Engineer: The starting design is an 81-residue minibinder against glutathione peroxidase.

Target: MATYYSYAQPRSVHEFIVKDASGKDVNLSIYKGKVLLIINVASLCGLTKKNYTYLTQLYDKYKDLGFEILAFPSNQFKQEPGTNEEIVEFACTNYKAEFPIFDKIEVNGSNAAPIFKYLKSTKRGFMGDRIKWNFTKFVVDKHGNVVDRISPFTPLKIVEKDLKKLLGVPK

Binder: DEEGEEYVLAEVADVFQRAERYGDSAEEANELIYEMFEEMLEDGEGSESIRKKVAEAKKRFDNGEKNFTPEEFAKMFRSAQ

How does it sit?

Analyst: Structures and binding outcomes here are computed, not measured. Binder helix 1 lies against target Phe126 and the strand around Asp148. Helix 2 covers target Phe153 and Pro155, with glutamates pairing with Lys50 and Lys157, and the following loop reaches target Trp133.

Engineer: What does E42A do in helix 2?

Analyst: Computed binding goes up. Glutamate's salt bridge with target Lys50 disappears, and alanine only grazes target Gly46. The bridge seems dispensable, though the contacts don't explain the gain. The change is kept.

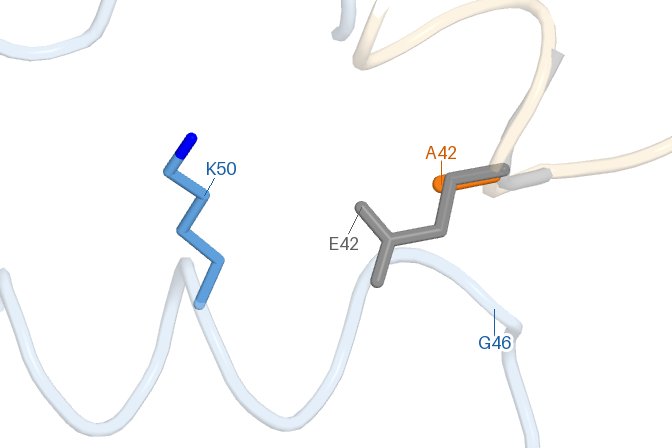
E42A beside target Gly46 and Lys50, with the old side chain gray, the new orange and target residues blue. Each close-up shows one of several predicted models, with close polar atoms joined by dashes; some don't hold up in repeat predictions, and the text doesn't count them.

Engineer: And Y7F, in helix 1?

Analyst: Computed binding holds level with the best design so far, so tyrosine stays. Both rings rest on target Phe126 and Phe153, suggesting the hydroxyl adds little. Binder Arg21 loses its salt bridge with target Asp148 at no evident cost.

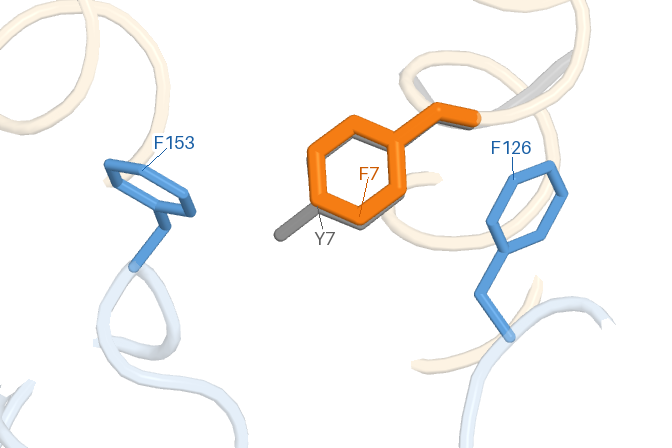
Y7F with target Phe126 and Phe153.

Engineer: What about D14L, on the same helix?

Analyst: It is expected to hurt. Aspartate brushes target Thr154, while leucine scarcely reaches Arg149. Binder Glu45 gains contact with target Phe153, but binder Glu6, Tyr7 and Asp43 each lose a packing contact, so the cost may be indirect.

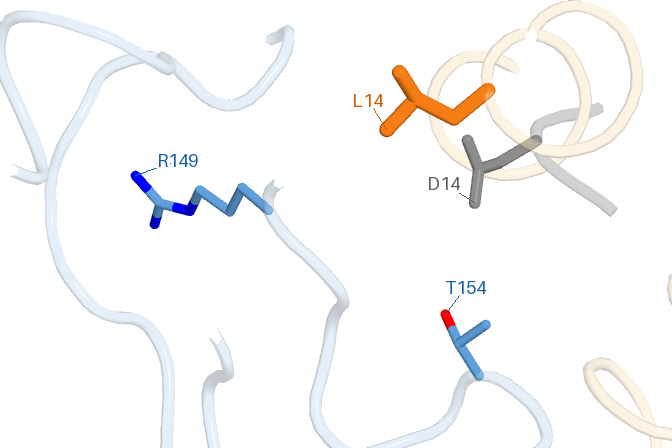
D14L with target Arg149 and Thr154.

Engineer: And D14S?

Analyst: Computed binding drops sharply, so Asp14 stays. Serine has no lasting target contact, and binder Asp43 stops packing against target Trp133. Aspartate's faint touch on target Thr154 doesn't explain why it beats both replacements.

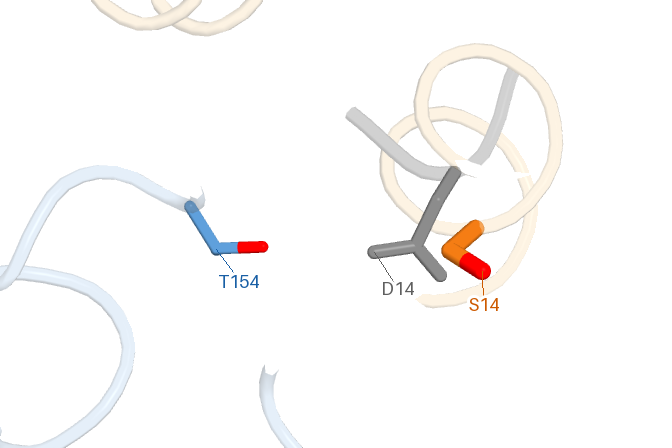
D14S with target Thr154.

Engineer: How does E39R fare in helix 2?

Analyst: This mutant is computed to be strongly unfavorable and is dropped. Arginine keeps contact with target Phe153 and adds Leu47, but forfeits glutamate's salt bridge with Lys50. Binder Arg21 also loses its bridge to target Asp148. A long, positive side chain near that lysine may be the problem.

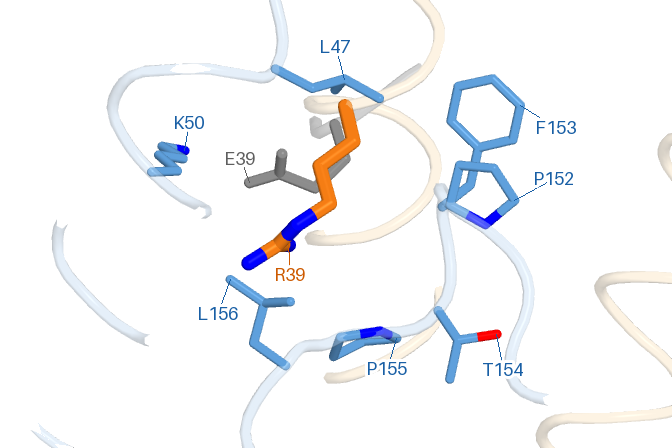
E39R with target residues including Leu47, Lys50 and Phe153.

Engineer: What happens with E45H, in the loop?

Analyst: It is expected to help, and is carried forward with Ala42. Glutamate lies against target Trp133, whereas histidine meets Phe153. A ring probably suits this aromatic patch better than a carboxylate does.

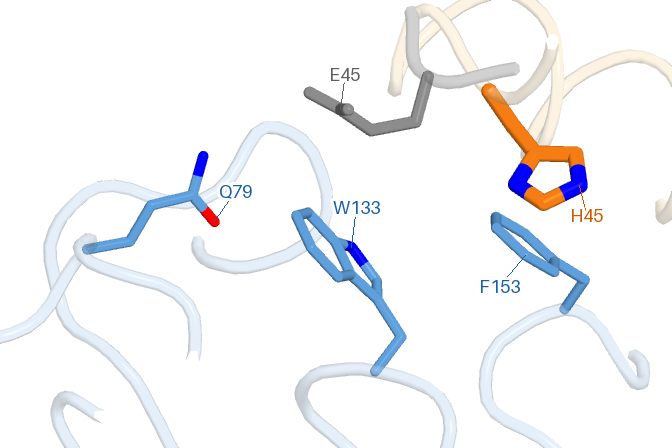
E45H with target Gln79, Trp133 and Phe153.

Engineer: And D43A, at the end of helix 2?

Analyst: Computed binding is about the same, so aspartate remains. Alanine still touches target Leu47 and Phe153 but gives up packing and a hydrogen bond with Trp133. New contacts may compensate: binder Glu39 with target Phe153, and binder His45 with target Trp133.

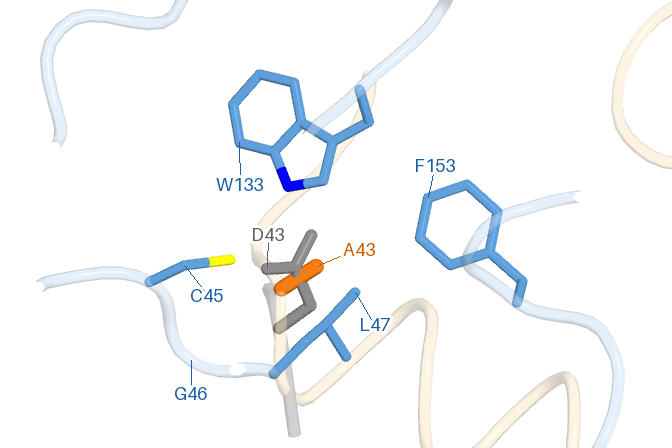
D43A with target residues including Leu47, Trp133 and Phe153.

Engineer: Back in the loop, what does H45R do?

Analyst: Computed binding goes down, and His45 stays. Arginine leans on target Trp133 and hydrogen-bonds to the backbone of target Lys132, but leaves Phe153. Histidine's contact with that ring appears to be worth more.

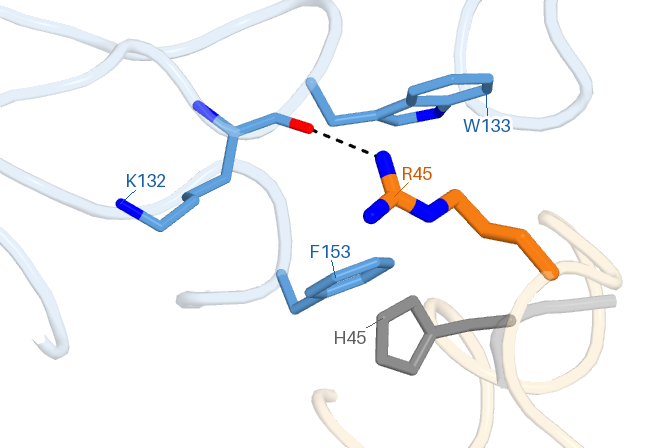
H45R with target Lys132, Trp133 and Phe153.

Engineer: How about E11T, in helix 1?

Analyst: It is expected to hurt badly, so Glu11 is retained. The hydrogen bond to target Ser151 vanishes, perhaps because threonine is too short. Threonine and binder Asp14 now touch target Phe126, while binder Glu6 leaves it and binder Leu32 leaves target Lys157.

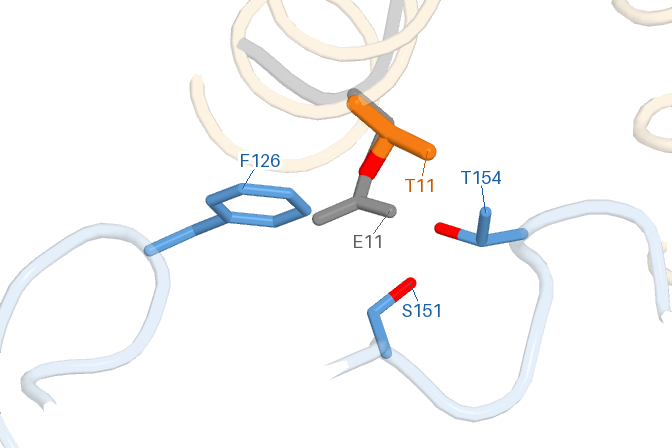
E11T with target Phe126, Ser151 and Thr154.

Engineer: And M40V, in helix 2?

Analyst: Computed binding falls steeply, and methionine stays. Both residues touch target Phe153, and binder His45 adds contact with target Trp133, so the contacts alone don't explain it. Flexible methionine may fit around the phenyl ring better than short, branched valine.

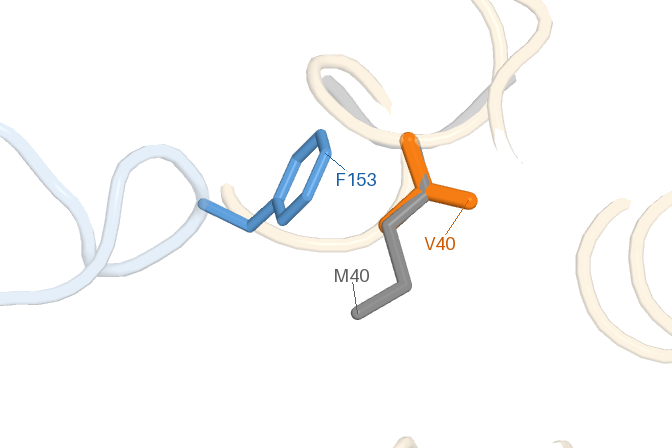
M40V with target Phe153.

Engineer: What of E35M, on that helix?

Analyst: The change is computed to be highly unfavorable and is set aside. Methionine preserves the packing against target Pro155 but cannot replace the salt bridge with Lys157, which suggests the charge matters here.

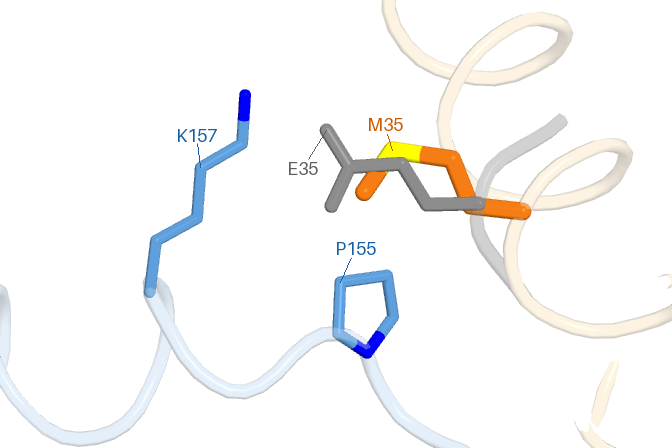
E35M with target Pro155 and Lys157.

Engineer: And E6A, early in helix 1?

Analyst: Computed binding hardly moves, so Glu6 stays. Either residue touches target Phe126, apparently without needing a charge. Binder Tyr22 gains a backbone hydrogen bond with target Lys171, to no clear benefit.

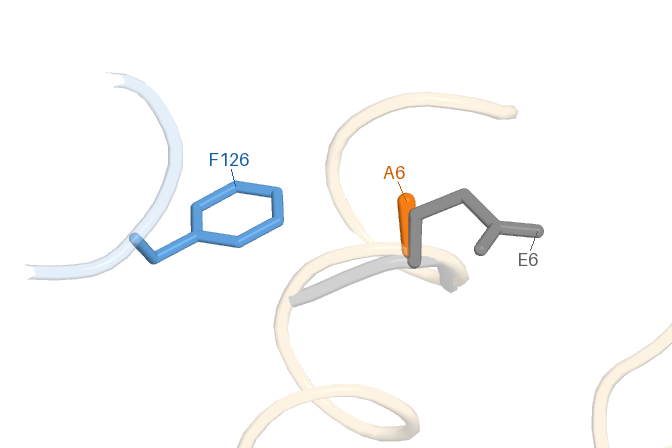
E6A with target Phe126.

Engineer: What does D43Y do?

Analyst: Computed binding goes far down, and the mutant is dropped. Tyrosine keeps aspartate's contacts, including the hydrogen bond to target Trp133, and adds Gly46, but binder Tyr7 loses target Phe153. The large ring may crowd this patch.

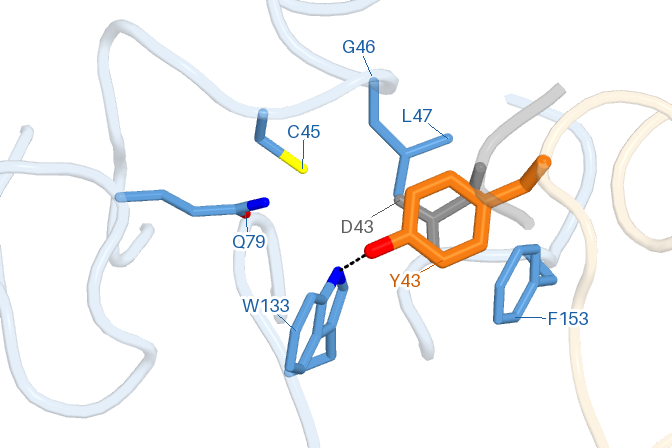
D43Y with target residues including Gly46, Leu47, Trp133 and Phe153.

Engineer: How does E39A compare with the best design so far?

Analyst: It is computed to be favorable and is kept. Packing and a salt bridge with target Lys50 give way to contact with Phe153. Binder Tyr22 gains target Ile158, while binder Glu6 loses target Phe126. Since arginine also touches Phe153, the advantage plausibly lies in being small and uncharged.

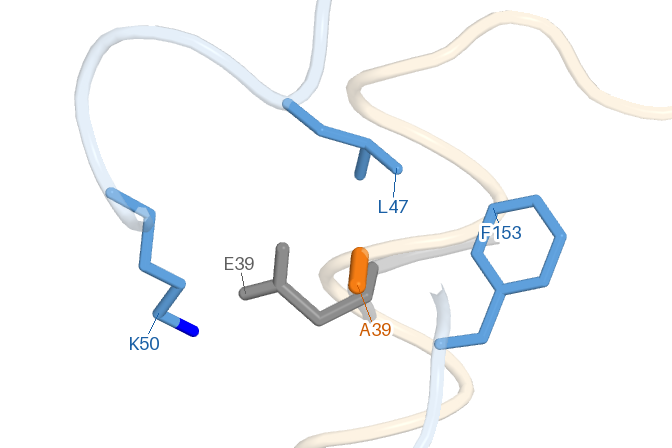
E39A with target Leu47, Lys50 and Phe153.

Engineer: And D43V?

Analyst: It is expected to be neutral, so Asp43 stays. Valine touches target Gly46, Leu47 and Phe153 but loses Trp133. As with alanine, the hydrogen bond looks optional.

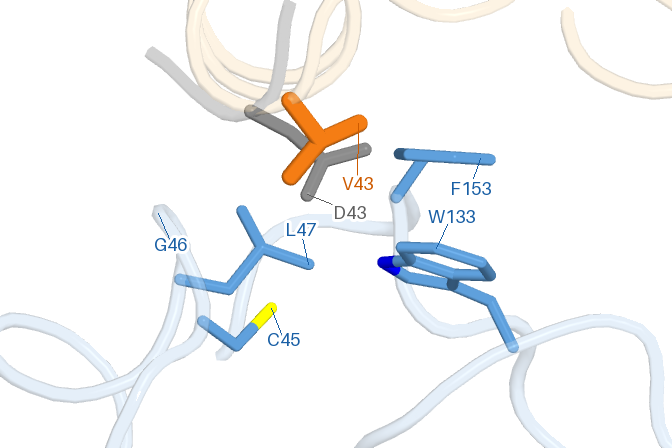
D43V with target residues including Gly46, Leu47, Trp133 and Phe153.

Engineer: Which design is best overall?

Analyst: The one combining E39A, E42A and E45H. Its computed binding is far above the start's, and its interface is confidently predicted.

Sequence: DEEGEEYVLAEVADVFQRAERYGDSAEEANELIYEMFEAMLADGHGSESIRKKVAEAKKRFDNGEKNFTPEEFAKMFRSAQ

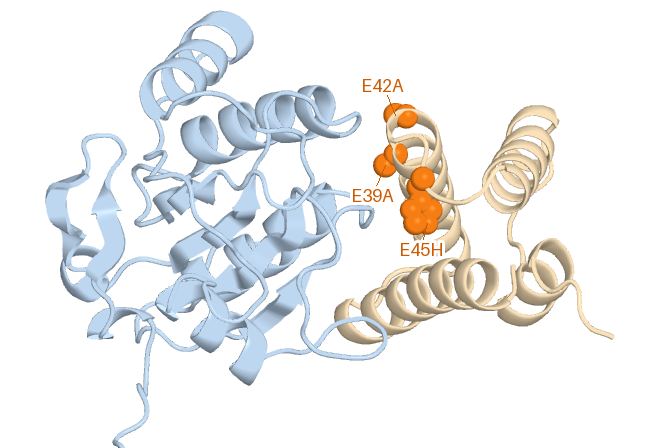
The final complex, with the target pale blue, the binder pale orange, and E39A, E42A and E45H as orange spheres.

Engineer: What does this target want from a binder?

Analyst: The predictions favor surrounding target Phe153 with mostly nonpolar or aromatic binder side chains: a ring at 7, alanine at 39, methionine at 40 and histidine at 45. They also favor binder Glu11 for target Ser151, binder Glu35 for target Lys157, and aspartate at 14 for unclear reasons. Salt bridges differ in value, since alanines at 39 and 42 beat glutamates paired with target Lys50.

Binder Arg18, Tyr22 and Asp24 supply further modelled polar contacts, and Leu32 and Met36 add packing, though no mutant tests them. Position 43 tolerates alanine or valine in place of aspartate. The predictions argue against tyrosine there, arginine at 39 or 45, shorter branched residues at 11 or 40, and removing the charge at 35.